# Substitutions in an antibody Fv against a helix-turn-helix protein

The target is a helix-turn-helix domain protein from Cyanophyceae: MTFGVIFVKDLYKSVVNKYMGLVRLRIREYAKERGWTIKEVSERSGVVYSTLRTYARSPGLATVDVTALQKLARTFDVMMEDLIEVVEE

The starting Fv, with heavy (HC) and light (LC) chains each numbered sequentially: VH: QVQLQESGPGLVKPSQTLSLTCTVSGYSITRVADWNWIRQHPGKGLEWIGYILASGRTNYNPSLKSRVTISRDTSKNQFSLKLSSVTAADTAVYYCARLSGSLAYWGQGTLVTVSS VL: DVVMTQSPLSLPVTLGQPASISCRSSQSLVDSDGLIYLEWFQQRPGQSPRLLIYGGSDRASGVPDRFSGSGSGTDFTLKISRVEAEDVGVYYCYQGLHIPYTFGQGTKLEIK

Every structure and outcome here is a computed prediction, not a measurement.

## HC R31I/D34G

Q: What happens when R31I/D34G removes two charges from HC CDR1?

A: Computed binding falls steeply. In the starting design, HC Arg31 forms a salt bridge with target Asp82, and HC Asp34 with target Lys32. The mutant can make neither and has no reliable predicted pose. Either loss could be responsible.

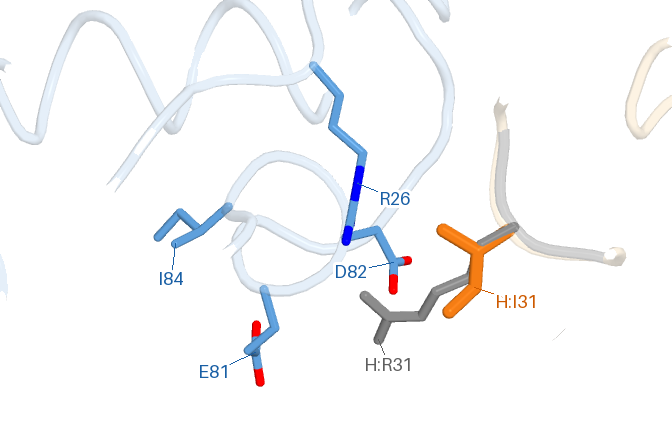
HC R31I near target Arg26, Glu81, Asp82 and Ile84, with the old side chain gray, the new one orange and the target blue. Each close-up shows one of several predicted models, with close polar atoms joined by dashes; the text counts only contacts that most of the models share.

## LC I99L

Q: Does I99L in LC CDR3 matter?

A: The mutant ranks about level with the start, which remains the working design. Neither isomer keeps a steady hold on the target.

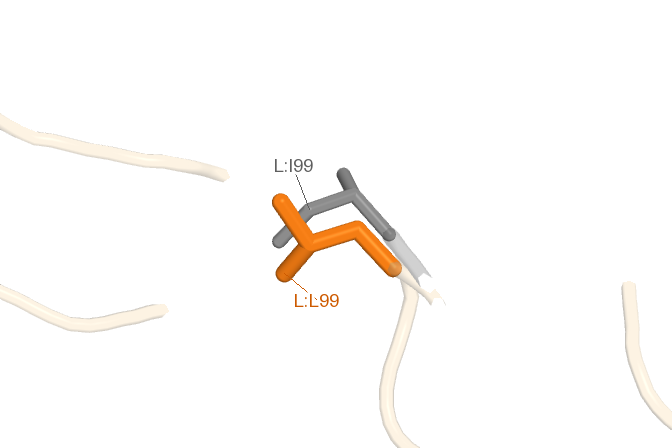
LC I99L, with no target residue near enough to draw.

## LC L35F

Q: How does L35F in LC CDR1 fare?

A: It ranks higher and becomes the working design. Leucine lies against target Arg28 and Arg57; phenylalanine also reaches target Ile38, Arg53 and Ala56. The broad ring probably covers this patch better, since arginines offer packing surface as well as charge.

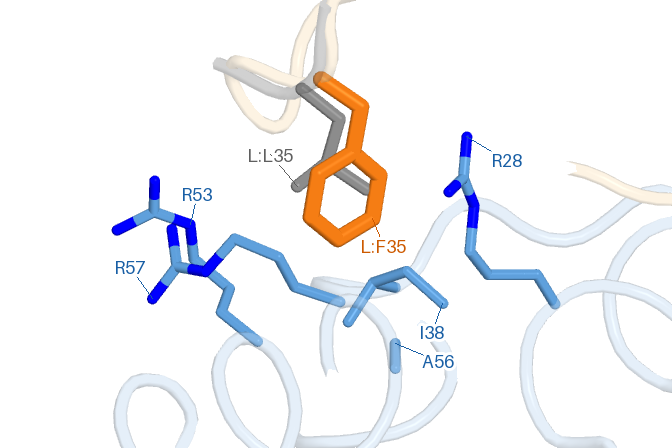
LC L35F among target Arg28, Ile38, Arg53, Ala56 and Arg57.

## HC R98N

Q: What does R98N do at the base of HC CDR3?

A: Computed binding holds about steady, and the substitution is not kept. HC Arg98 pairs with target Glu85 but sits near positive target Arg24 and Arg26. Asparagine makes no lasting contact, and the links from HC Tyr27 to target Arg26 and from the HC Ser100 backbone to target Arg24 disappear. Relief from repulsion may offset these losses.

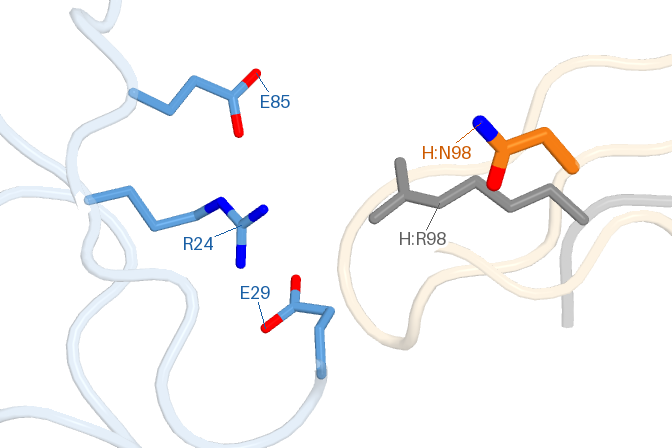
HC R98N near target Arg24, Glu29 and Glu85.

## HC V32R/A54H and LC D33V

Q: What follows from V32R/A54H in HC CDR1 and CDR2, together with D33V in LC CDR1?

A: The mutant ranks far lower and cannot be placed confidently. HC Val32 had nestled among target Arg26, Glu29, Tyr30 and Glu33, while the HC Ala54 backbone bonded to that Glu33. LC Asp33 had hydrogen-bonded to target Tyr49, Arg53 and the backbone of Ile38 and Lys39. Crowding and lost hydrogen bonds are both plausible causes.

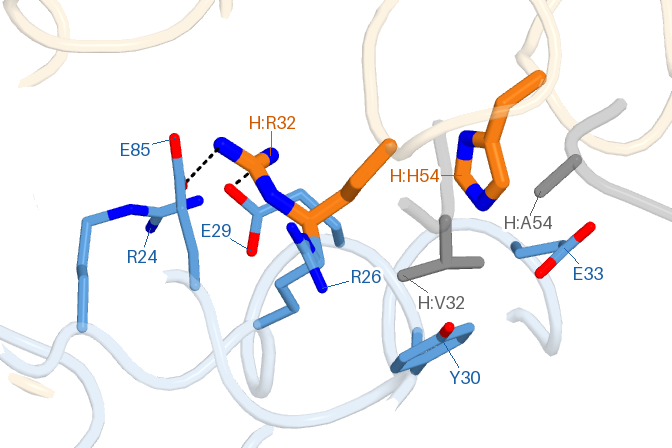
HC V32R/A54H with target Arg24, Arg26, Glu29, Tyr30, Glu33 and Glu85.

## HC D34N and LC F35L

Q: Suppose both CDR1 loops change, through HC D34N and LC F35L?

A: Computed binding drops sharply, leaving no dependable pose. F35L gives up the ring's wider packing, but merely restores the starting leucine, which supported a defined interface. The only difference from the start is D34N, suggesting that a neutral amide cannot replace the charge facing target Lys32.

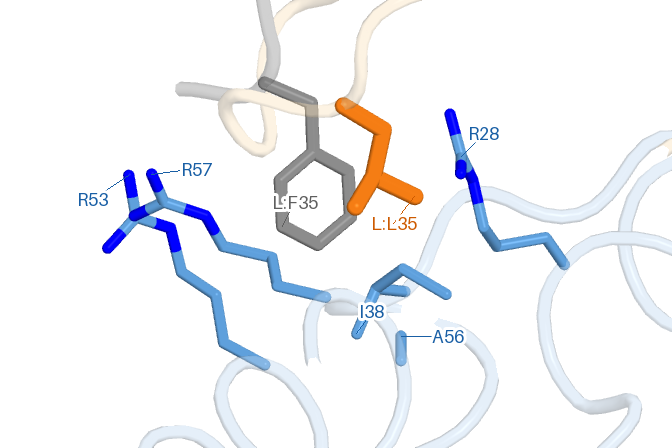
LC F35L among target Arg28, Ile38, Arg53, Ala56 and Arg57.

## HC R98K

Q: What about R98K, which keeps the positive charge in HC CDR3?

A: The ranking hardly moves, and arginine stays. Lysine loses the salt bridge to target Glu85 without finding a steady partner, and the HC Ser100 backbone lets go of target Arg24. As with asparagine, these contacts look dispensable.

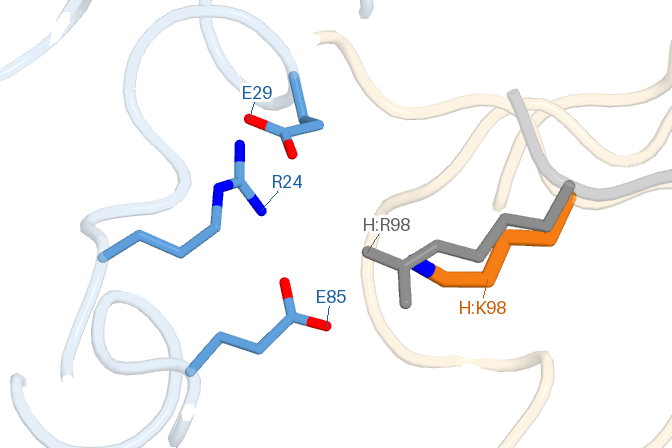
HC R98K near target Arg24, Glu29 and Glu85.

## HC Y27F/D34H and LC Y101K

Q: Where does Y27F/D34H in HC CDR1, with Y101K in LC CDR3, rank?

A: Far lower, with no trustworthy pose. The substitutions remove the hydroxyl of HC Tyr27, a residue hydrogen-bonded to target Arg26, and replace HC Asp34 and LC Tyr101, both partners of target Lys32. Taking away that lysine's countercharge while adding a positive neighbor is a likely cause, though not isolated here.

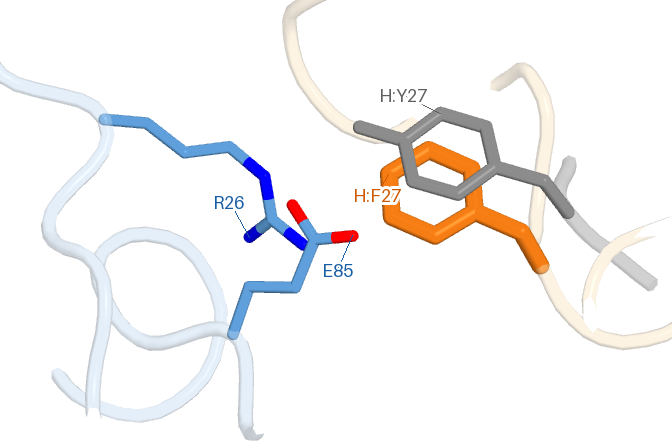
HC Y27F beside target Arg26 and Glu85.

## HC Y27L/L53I/S55Y

Q: How do HC CDR1 and CDR2 take Y27L/L53I/S55Y?

A: Computed binding goes down a long way. HC Leu27 only grazes target Arg26 and Glu85. HC Ile53 and Tyr55 rest against target Glu33, but its hydrogen bonds from HC positions 54 and 55 vanish. HC Asp34 also stops packing against target Lys32. These losses may outweigh a new bond from HC Arg31 to the target Glu81 backbone.

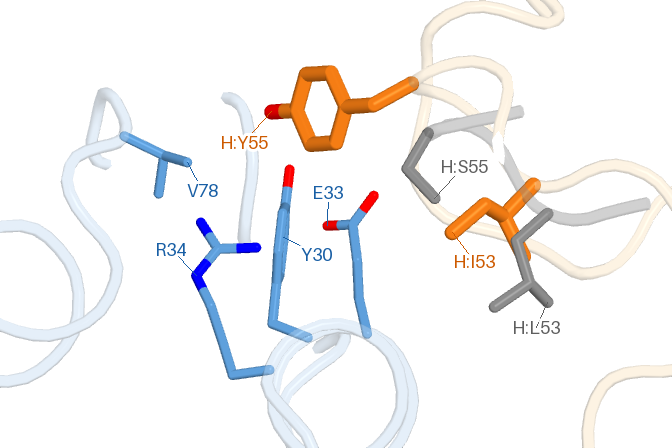
HC L53I/S55Y with target Tyr30, Glu33, Arg34 and Val78.

## HC L99S/G101D

Q: What is the effect of L99S/G101D in HC CDR3?

A: Computed binding goes up, and both substitutions join the working design. Neither old residue had a steady target contact, nor does HC Ser99. HC Asp101, however, forms salt bridges with target Arg24 and Arg28, despite nearby target Glu29. HC Ser100 gains packing against that glutamate but loses its backbone bond to target Arg24, while HC Tyr27 and Leu103 lose some packing. The salt bridges probably drive the gain, although G101D is never tested alone.

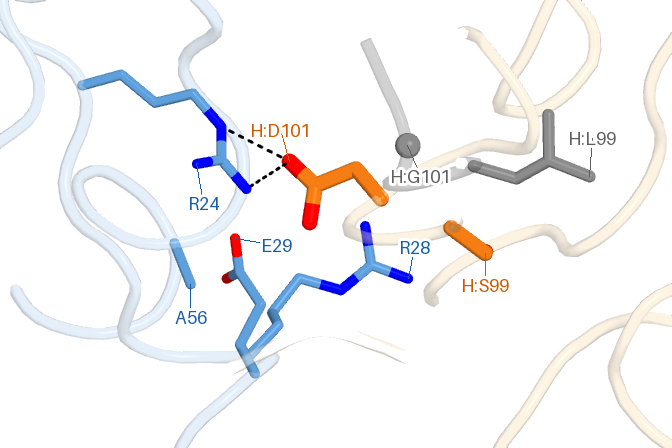
HC L99S/G101D with target Arg24, Arg28, Glu29 and Ala56.

## HC S100P

Q: And S100P, between those two HC CDR3 positions?

A: This mutant ranks lower. Proline leans on target Glu29 as serine does, and LC Tyr37 gains packing against target Arg28, so the contacts do not explain the decline. Proline may restrict the loop unfavorably.

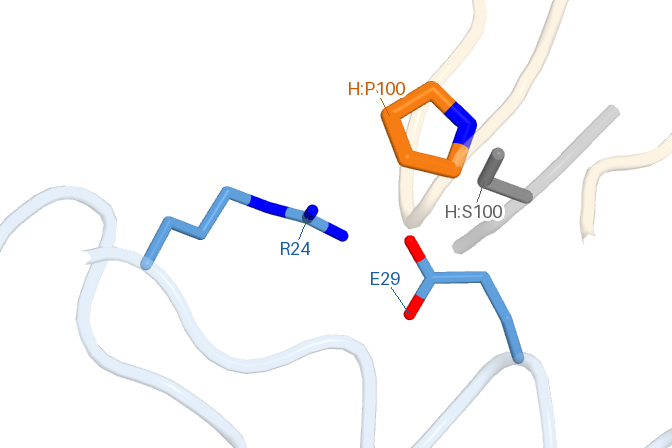
HC S100P beside target Arg24 and Glu29.

## HC A54S

Q: Does adding a hydroxyl to HC CDR2 through A54S change anything?

A: Computed binding is much the same, so alanine remains. The bond to target Glu33 comes from the backbone and survives. A salt bridge from HC Arg31 to target Asp82 reappears without evident benefit.

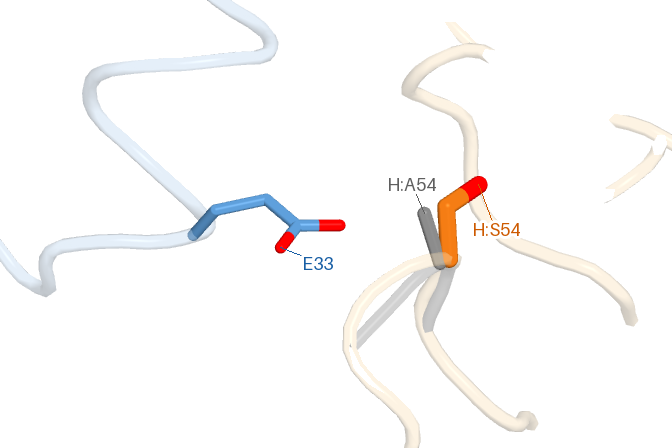
HC A54S beside target Glu33.

## HC A54G

Q: What if A54G removes that HC side chain altogether?

A: The mutant roughly ties with the working design and is not adopted. Glycine preserves the backbone bond to target Glu33, suggesting that the methyl group contributes little.

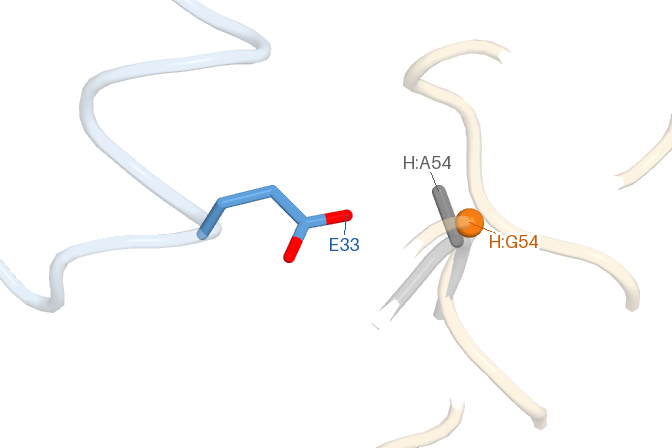
HC A54G beside target Glu33.

## HC Y27M/L53F and LC G34R

Q: What comes of Y27M/L53F in HC CDR1 and CDR2, plus G34R in LC CDR1?

A: The mutant ranks higher, and all three carry forward. HC Phe53 lies against target Lys32 as well as Glu33, leucine's partner. Where glycine only brushed the target, LC Arg34 makes a backbone hydrogen bond to target Arg53, despite their like charges. HC Ser55 and LC Phe35 gain packing against target Glu33 and Arg53, respectively. HC Met27 has no steady contact, but tyrosine was by now only skimming target Arg26. The gain plausibly comes from L53F, G34R or both.

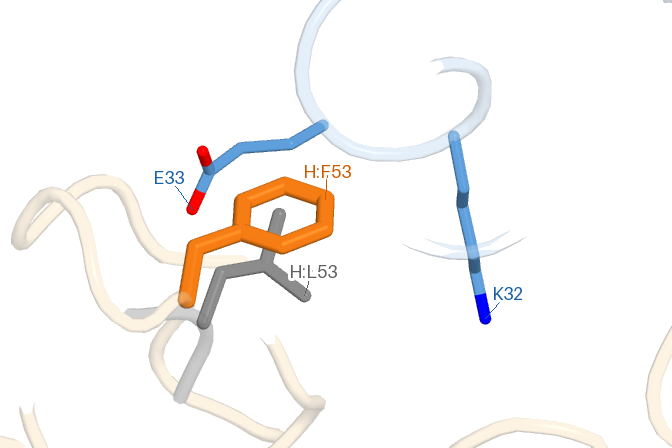
HC L53F beside target Lys32 and Glu33.

## HC R31K

Q: How does R31K in HC CDR1 compare?

A: Computed binding is essentially unchanged, and arginine is retained. Both side chains rest against target Arg26 and bring a positive charge near it, so the trade-off appears similar.

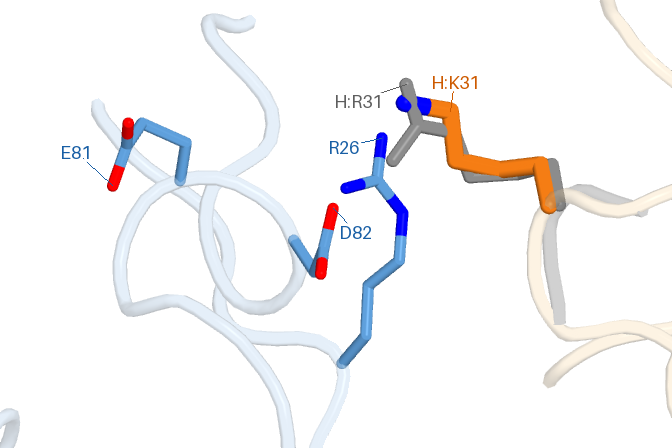
HC R31K near target Arg26, Glu81 and Asp82.

## What the target wants from a binder

The best design carries HC Y27M/L53F/L99S/G101D and LC G34R/L35F. It ranks far higher than the start, and its interface is confidently predicted.

Its sequence: VH: QVQLQESGPGLVKPSQTLSLTCTVSGMSITRVADWNWIRQHPGKGLEWIGYIFASGRTNYNPSLKSRVTISRDTSKNQFSLKLSSVTAADTAVYYCARSSDSLAYWGQGTLVTVSS VL: DVVMTQSPLSLPVTLGQPASISCRSSQSLVDSDRFIYLEWFQQRPGQSPRLLIYGGSDRASGVPDRFSGSGSGTDFTLKISRVEAEDVGVYYCYQGLHIPYTFGQGTKLEIK

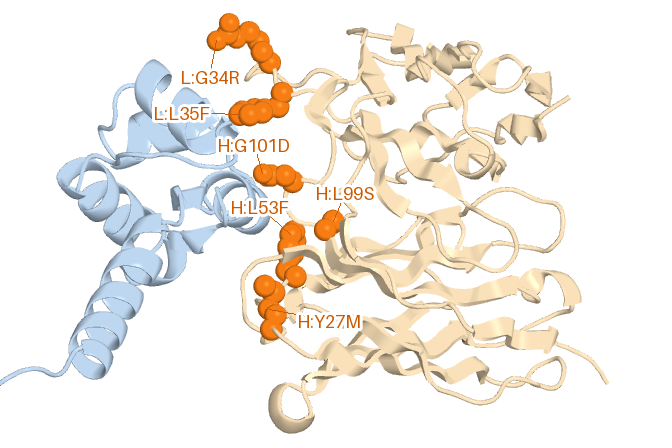
The final complex, with the target pale blue, the binder pale orange and side chains that differ from the start as orange spheres.

The predictions favor acidic side chains facing the target's basic ones. HC Asp34, opposite target Lys32, has the strongest support, and HC Asp101 appears to suit target Arg24 and Arg28. They also favor aromatic packing: LC Phe35 against the patch around target Ala56, and possibly HC Phe53 across target Lys32 and Glu33.

The higher-ranking designs retain the compact HC Val32 and the hydrogen-bonding HC Ser55, LC Asp33 and LC Tyr101, though these are replaced only in combinations. HC 54 accepts alanine, serine or glycine, HC 31 accepts lysine, and HC 98 and LC 99 tolerate the substitutions tried.

The predictions argue against removing the charge at HC 34 or putting proline at HC 100. Less certainly, they disfavor bulky residues at HC 32, 54 and 55, valine at LC 33, and lysine at LC 101.